User: What surface of the Bacillus flagellar protein FliT does this 75-residue minibinder cover?

Target: MDRLNHLLQLTESLIKLTKTSIKNEREHQIEQMDKLLAERDVNIKHLKPPYSPEEIEKGRVLVQLDQQLRKQLEAFKMEIKKDIIQLKVTKQSTQKYVSPYEQQSMDGMFYDKRK

Starting binder: SLEEKIAETEKELEEAQEAKKAAKAKLKKLEEEGDDSEEGKLERQFTKAEINILSNIIGSARFMLDMLRALKNSQ

A model of the two together, with the target as the first chain:
Amino acid sequence: MDRLNHLLQLTESLIKLTKTSIKNEREHQIEQMDKLLAERDVNIKHLKPPYSPEEIEKGRVLVQLDQQLRKQLEAFKMEIKKDIIQLKVTKQSTQKYVSPYEQQSMDGMFYDKRK
Amino acid sequence: SLEEKIAETEKELEEAQEAKKAAKAKLKKLEEEGDDSEEGKLERQFTKAEINILSNIIGSARFMLDMLRALKNSQ
């Protein structure tokens, strides 16, 4: 019996969820993340010392997974911020751009870089 | 070393606490502005998500400090 099993499972689920960037389902991804974070918060608040020797050894894995999760949560935040910045840039360009007079300059140069 | 990981985690905890305070202040301003555009709604949603992430990081850092200190004291 191990108080840390549920925390391990929640942490692994969050790592998997935040590793995959799903732009078309961003709002749903955020909702799933918020649910798992809330469950993780509640689970962590119930975990209090003292810990058994077995729990301390499992703690080594938890520390590593937690460090990985924190990096992925930061990366996820950065992706969302980029989306907001791009949305604001597009809105400003579209407002000037909806002018009929702008169509000629955009016709092909903008390709892109990659596909 | 465990001492280095403890110090790093303490620093991250302090930074997360400051970031959460800043994010809460930002959300309050955004809610007072009440921008009903898609961009305004998204910015509030993302700021709320940031606060939730930071709350989890803060709680997790406190728990991880307990575990790291226990590991250090076990040897």
């Amino acid at each position: 019996m191990d108080r840390l099993n549920h925390l391990l499972q929640l942490t692994e689920s969050l790592i998997k969820l935040t590793k995959t960037s799903i732009k078309n389902e961003r709002e749903h991804q955020i909702e799933q993340m918020d649910k798992l974070l809330a469950e993780r918060d509640v689970n962590i608040k119930h975990l209090k010392p003292p810990y058994s020797p077995e729990e301390i050894e499992k703690g080594r894995v938890l520390v590593q997974l937690d460090q990985q999760l924190r990096k992925q949560l930061e990366a996820f935040k950065m992706e969302i911020k980029k989306d907001i910045i791009q949305l604001k840039v597009t809105k400003q360009s579209t407002q000037k751009y909806v002018s009929p007079y702008e169509q000629q300059s955009m016709d092909g140069m903008f390709y892109d870089k990659r596909k | 070393s465990l001492e280095e990981k403890i110090a790093e985690t303490e620093k991250e905890l302090e930074e997360a606490q400051e970031a959460k305070k800043a994010a809460k202040a930002k959300l309050k301003k955004l809610e007072e502005e009440g921008d009903d555009s898609e961009e305004g709604k998204l910015e509030r949603q993302f700021t709320k998500a940031e606060i939730n992430i930071l709350s989890n990081i803060i709680g997790s850092a406190r728990f991880m400090l307990d575990m790291l200190r226990a590991l250090k004291n076990s040897q």

Expert: It covers a long, mostly helical face, where hydrophobic side chains lie among charged ones. The binder's second helix makes most of the contacts, running from target Ile84, Leu87 and Lys91 at one end, past Leu37 and Asp66, to Tyr51 and Ile56 at the other. The structures and every shift in binding described here come from computation, not from measurement.

User: What does K5M do in the binder's first helix?

Expert: The predicted effect is neutral. Binder Lys5 only grazes target Gln67, and methionine is similarly peripheral, brushing Val63 and Gln67. The starting sequence remains the best design so far.

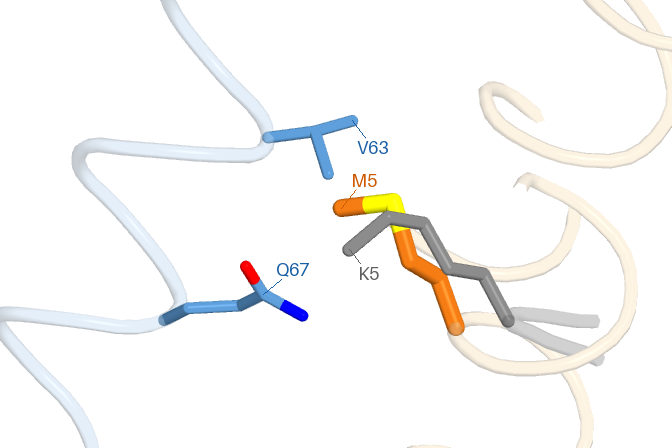
K5M beside target Val63 and Gln67, with the old side chain in gray, the new one in orange and target residues in blue. Each close-up shows one of several predicted models, with close polar atoms joined by dashes; some don't hold up in repeat predictions, and the text doesn't count them.

User: And E39Q, in the second helix?

Expert: This variant ranks about the same and is not kept. Binder Glu39 rests against target Leu87 and forms a salt bridge with Lys91. Glutamine gives up the bridge but hydrogen-bonds to the Leu87 backbone, so the loss and gain may cancel.

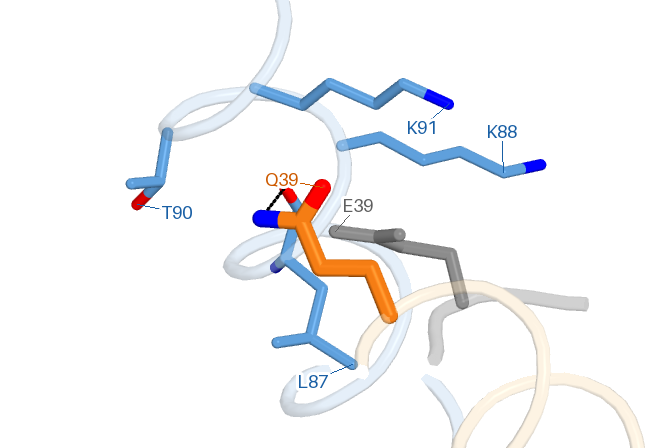
E39Q with target Leu87, Lys88 and Lys91.

User: What happens with M67S?

Expert: It ranks far worse than the starting design. Binder Met67 lies against target Tyr51 and Ile56, whereas serine reaches only Tyr51. The binder also shifts, and its Asn52 loses a hydrogen bond to target Asp34. A long hydrophobic side chain probably helps seat this end of the helix.

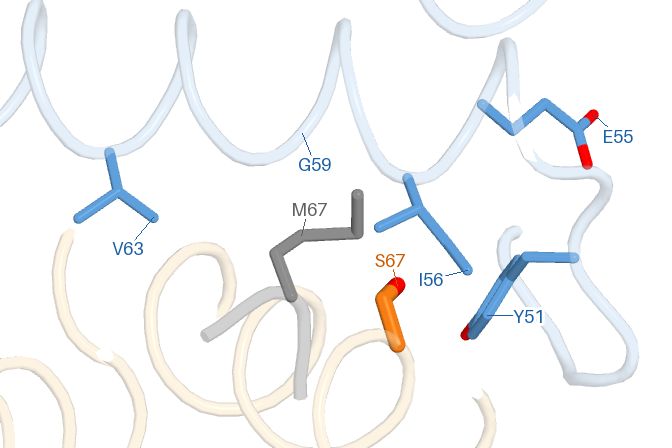
M67S with target Tyr51 and Ile56.

User: How does S60R fare?

Expert: It is expected to reduce affinity. Binder Ser60 hydrogen-bonds to target Asp66. Arginine makes a salt bridge with that aspartate, but also brings its positive charge close to target Arg40 and Arg70. Repulsion from those neighbours plausibly outweighs the new pairing, and serine stays.

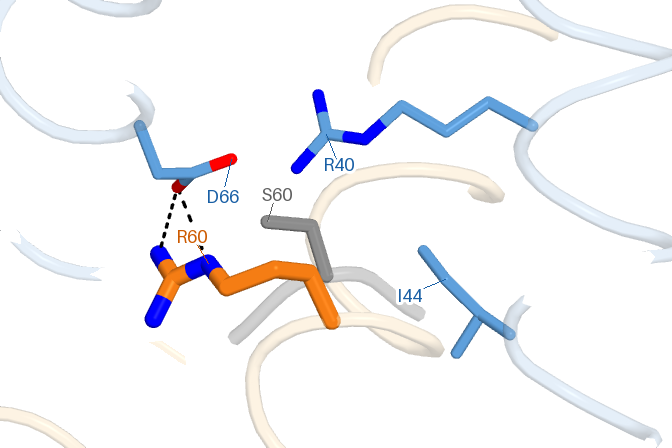
S60R with target Arg40, Ile44 and Asp66.

User: What about F46H?

Expert: The predicted effect is positive, making this the best design so far. Binder Phe46 sits among target Ile30, Ile80 and Ile84. Histidine retains the contacts with Ile80 and Ile84 while adding hydrogen bonds to target Glu27 and the backbone of Ile80. A ring that can both pack and hydrogen-bond seems to suit this partly polar patch. Later variants carry F46H.

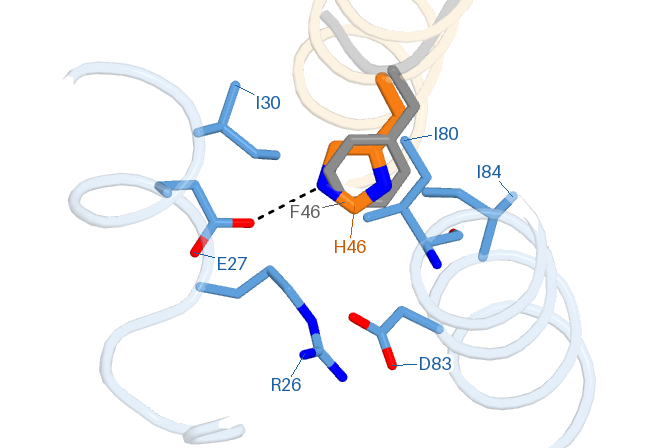
F46H with target Glu27, Ile30, Ile80 and Ile84.

User: What does E43R do on that background?

Expert: It ranks worse. Either side chain touches target Ile84, but binder Glu43 forms a salt bridge with target Lys88, while arginine puts a like charge beside it. Turning attraction into repulsion is the likely cost.

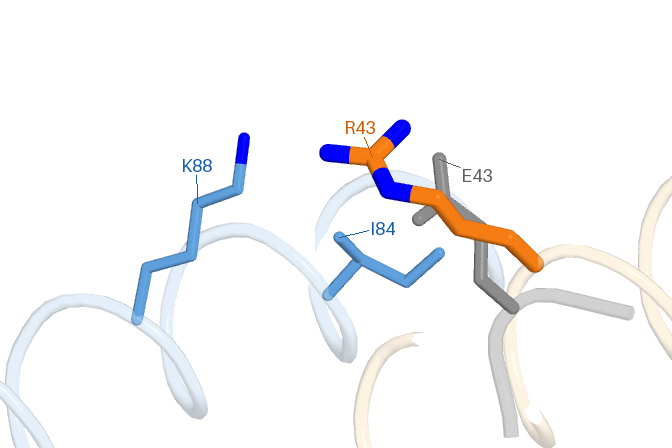
E43R with target Ile84 and Lys88.

User: And L68E?

Expert: The predicted effect is strongly negative. Binder Leu68 leans on target Val63, and so does the glutamate, while binder Ala70 loses contact with target Ile56. The contact at position 68 survives with different chemistry: a carboxylate probably pays to shed water against a valine that offers no polar partner.

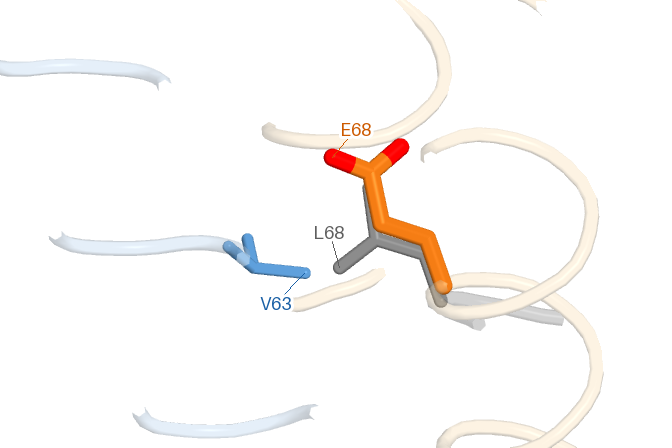
L68E with target Val63.

User: How does L71R compare?

Expert: It ranks worse than the best design so far. Binder Leu71 lies against target Ile56 and Arg60. Arginine loses that packing and sets its charge near Arg60, and either change could hurt. Farther along, the salt bridges from binder Glu43 to target Lys88 and from binder Glu50 to target Lys81 also disappear.

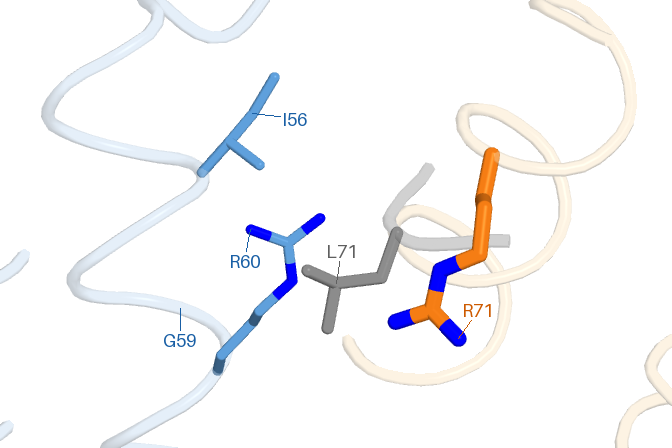
L71R with target Ile56, Gly59 and Arg60.

User: What is predicted for F63M?

Expert: This mutation is expected to reduce affinity. Binder Phe63 nestles among target Leu7, Ile44, Leu47 and Tyr51. Methionine keeps most of these neighbours but exchanges Tyr51 for Leu62. Both side chains are hydrophobic, so the difference may lie in how a broad, rigid ring fills the space.

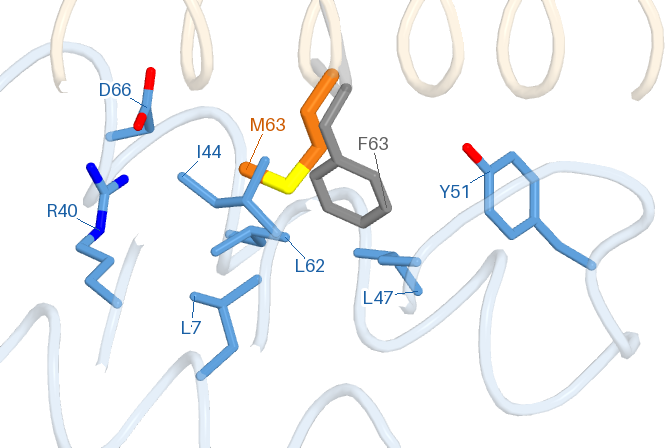
F63M with target Leu7, Ile44, Leu47, Tyr51 and Leu62.

User: And next door, M64H?

Expert: The predicted effect is negative. Binder Met64 spans target Leu62, Val63 and Asp66, while histidine meets only Val63. Binder Leu68 also loses its hold on that valine. The ring may be unable to follow this surface as methionine's flexible chain does.

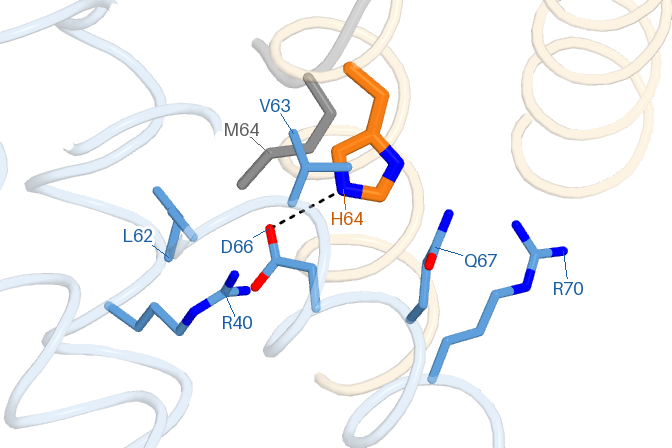
M64H with target Leu62, Val63 and Asp66.

User: What does S55Y do?

Expert: It leaves the ranking essentially unchanged and is not carried forward. Binder Ser55 scarcely reaches target Asp41. Tyrosine rests on that residue and hydrogen-bonds to target Lys45, but such contacts at the rim may be worth little where water competes for them.

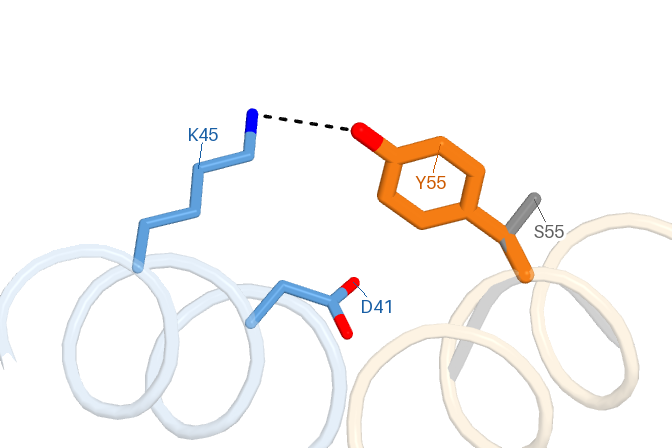
S55Y with target Asp41 and Lys45.

User: How about M64L?

Expert: This variant ranks far worse. Leucine keeps methionine's contacts with target Val63 and Asp66 and loses Leu62, which binder Phe63 now touches. So modest a change does not explain the size of the drop, though a shorter, branched side chain may fit poorly here.

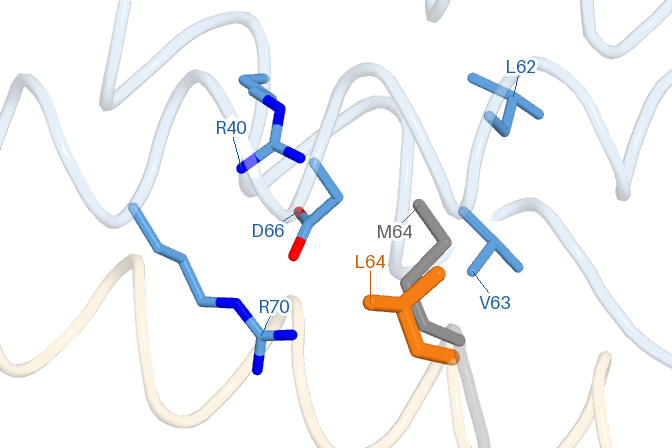
M64L with target Leu62, Val63 and Asp66.

User: And M64W?

Expert: It is expected to reduce affinity sharply. Tryptophan touches target Leu62 and Val63 but lacks methionine's contact with Asp66, and binder Leu68 again parts from target Val63. Taken together, histidine, leucine and tryptophan suggest that this site favors a slender, flexible chain, and that hydrophobicity alone is not enough.

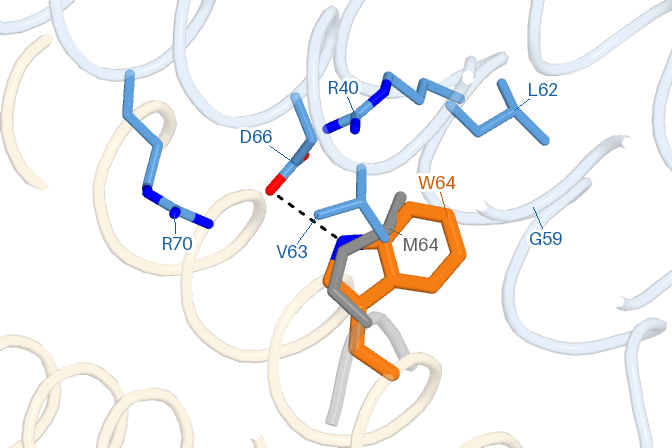
M64W with target Leu62, Val63 and Asp66.

User: What happens with I57Y?

Expert: The predicted effect is large and negative. Binder Ile57 sits against target Arg70 and Leu73, while tyrosine keeps only Arg70. The salt bridge between binder Glu50 and target Lys81 goes too. A compact aliphatic side chain probably fits beside Leu73 more easily than a long ring with a polar tip.

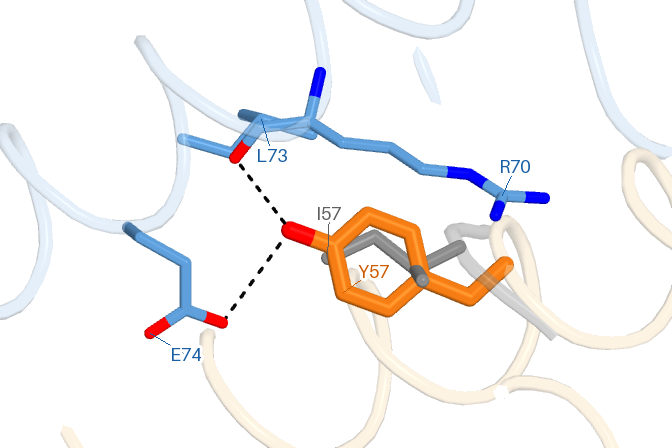
I57Y with target Arg70, Leu73 and Glu74.

User: What does E50D do?

Expert: It ranks worse, so the best design so far still carries F46H alone. Binder Glu50 lies along target Lys77 and forms a salt bridge with Lys81. The shorter aspartate pairs with Lys77 instead, and binder Ile57 loses contact with target Leu73. Since the charge is unchanged, reach appears to matter.

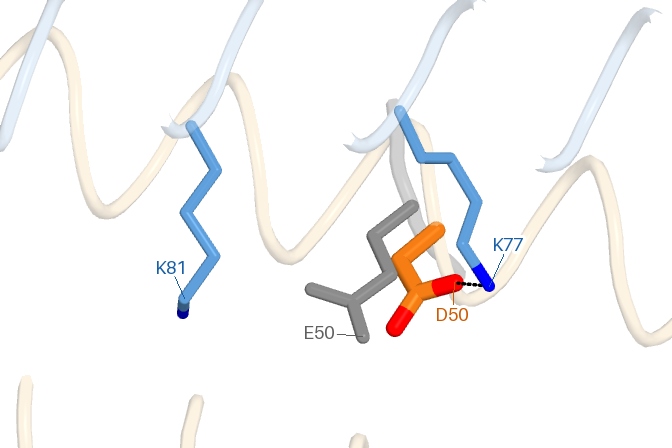
E50D with target Lys77 and Lys81.

User: How does N52L fare?

Expert: It is expected to enhance affinity, and F46H/N52L becomes the best design so far. Binder Asn52 hydrogen-bonds to target Asp34, whereas leucine settles against Ile30, Met33, Asp34 and Leu37. That patch is largely hydrophobic, which probably makes leucine the closer match.

The binder also repositions. Its Glu38 gains a salt bridge with target Lys23 and its Leu42 meets target Asp83, while its Glu50 loses the bridge to target Lys81 and its Asn56 loses a hydrogen bond to the backbone of target Leu37. The predicted gain may reflect this rearrangement as well as the local packing.

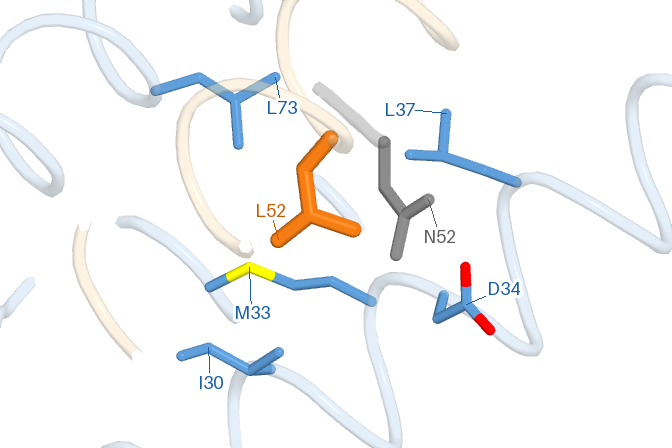
N52L with target Ile30, Met33, Asp34 and Leu37.

User: What about adding A49D?

Expert: That variant ranks far worse. Binder Ala49 tucks against target Lys77. Aspartate loses this contact and brings a negative charge close to target Asp34. The binder moves again, giving up the contacts its Glu38 and Leu42 have just gained. Repulsion and added bulk may both contribute.

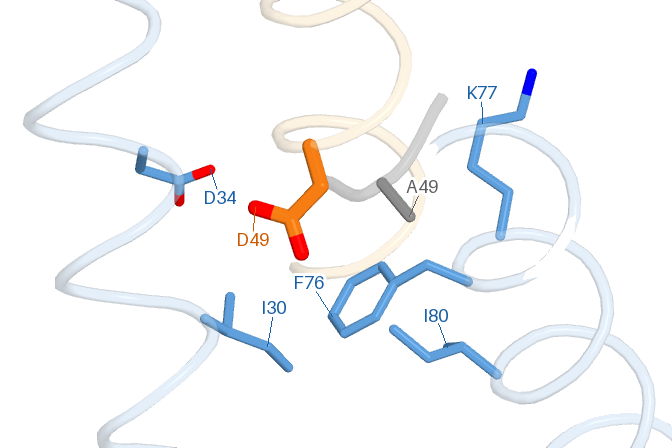
A49D with target Ile30, Asp34 and Lys77.

User: And S55E?

Expert: The predicted effect is negligible, and serine stays. Binder Ser55 now skims target Leu37 and Asp41, while glutamate lies near the like charge of target Asp34 with no evident penalty. As with tyrosine, the likely reason is a position on the rim, where water can screen a charge.

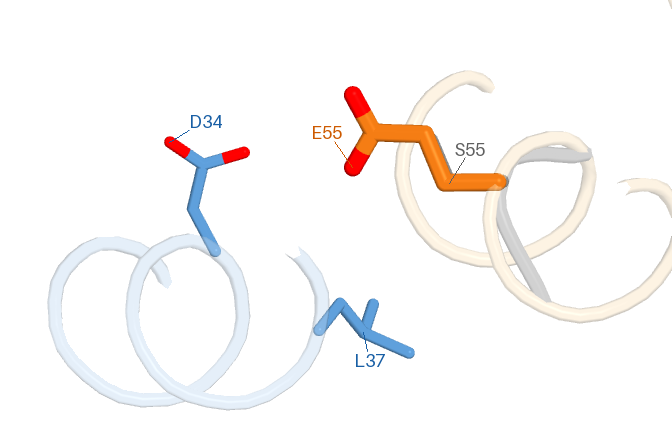
S55E with target Asp34 and Leu37.

User: What does L42Y do?

Expert: It ranks about level with the best design so far and is not adopted. Binder Leu42 contacts target Asp83 and Ile84. Tyrosine extends this to Leu87, but binder Glu38 loses its salt bridge with target Lys23, perhaps offsetting the extra packing.

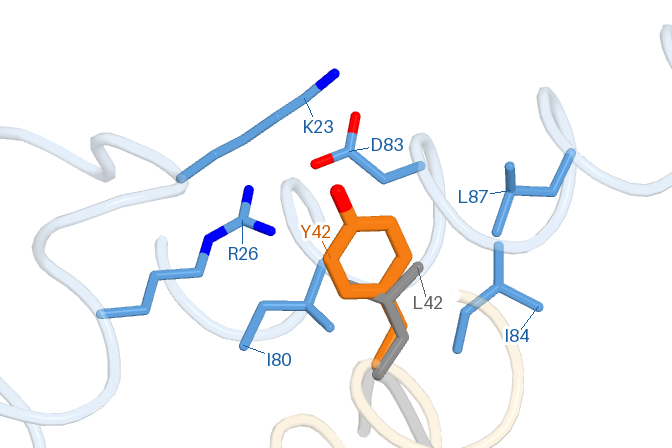
L42Y with target Lys23, Asp83, Ile84 and Leu87.

User: Which design comes out best overall?

Expert: The F46H/N52L variant, which ranks far better than the start and has a confidently predicted interface.

Final binder: SLEEKIAETEKELEEAQEAKKAAKAKLKKLEEEGDDSEEGKLERQHTKAEILILSNIIGSARFMLDMLRALKNSQ

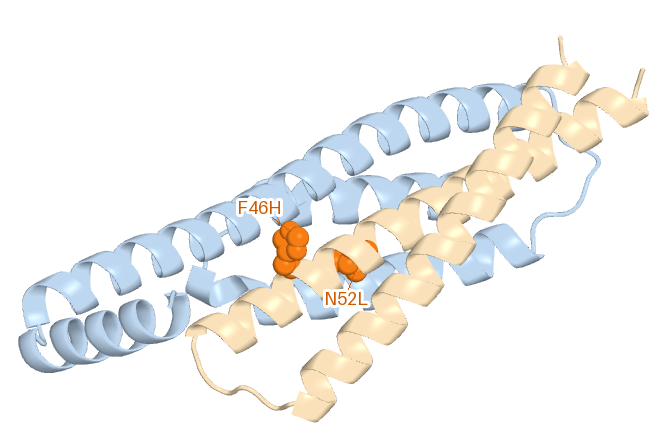
The whole final complex, with the target in pale blue, the binder in pale orange and the side chains changed by F46H/N52L as orange spheres.

User: So what does this target want from a binder?

Expert: The predictions favor a long helix whose side chains match each patch beneath it. On the binder, that means a hydrogen-bonding ring at position 46 and a hydrophobic side chain at 52, facing target Ile30, Met33 and Leu37. The case for hydrogen bonding is tentative, since in the final complex binder His46 only packs, against target Lys77, Ile80, Lys81 and Ile84.

They also favor a compact aliphatic residue at binder position 57, an aromatic ring at 63, methionine at 64 and a long hydrophobic chain at 67. Small residues suit 49 and 60, with binder Ser60 hydrogen-bonding to target Asp66. Leucines at 68 and 71 and glutamates at 43 and 50, near target lysines, are preferred too, although those comparisons precede the shift that comes with N52L. Binder positions 5, 39, 42 and 55 tolerate the mutations tried.

The predictions argue against placing positive charge near target Arg40, Arg60, Arg70 or Lys88, putting an acid at binder position 49 or 68, and shrinking or reshaping the binder's hydrophobic side chains at 57, 63, 64 and 67.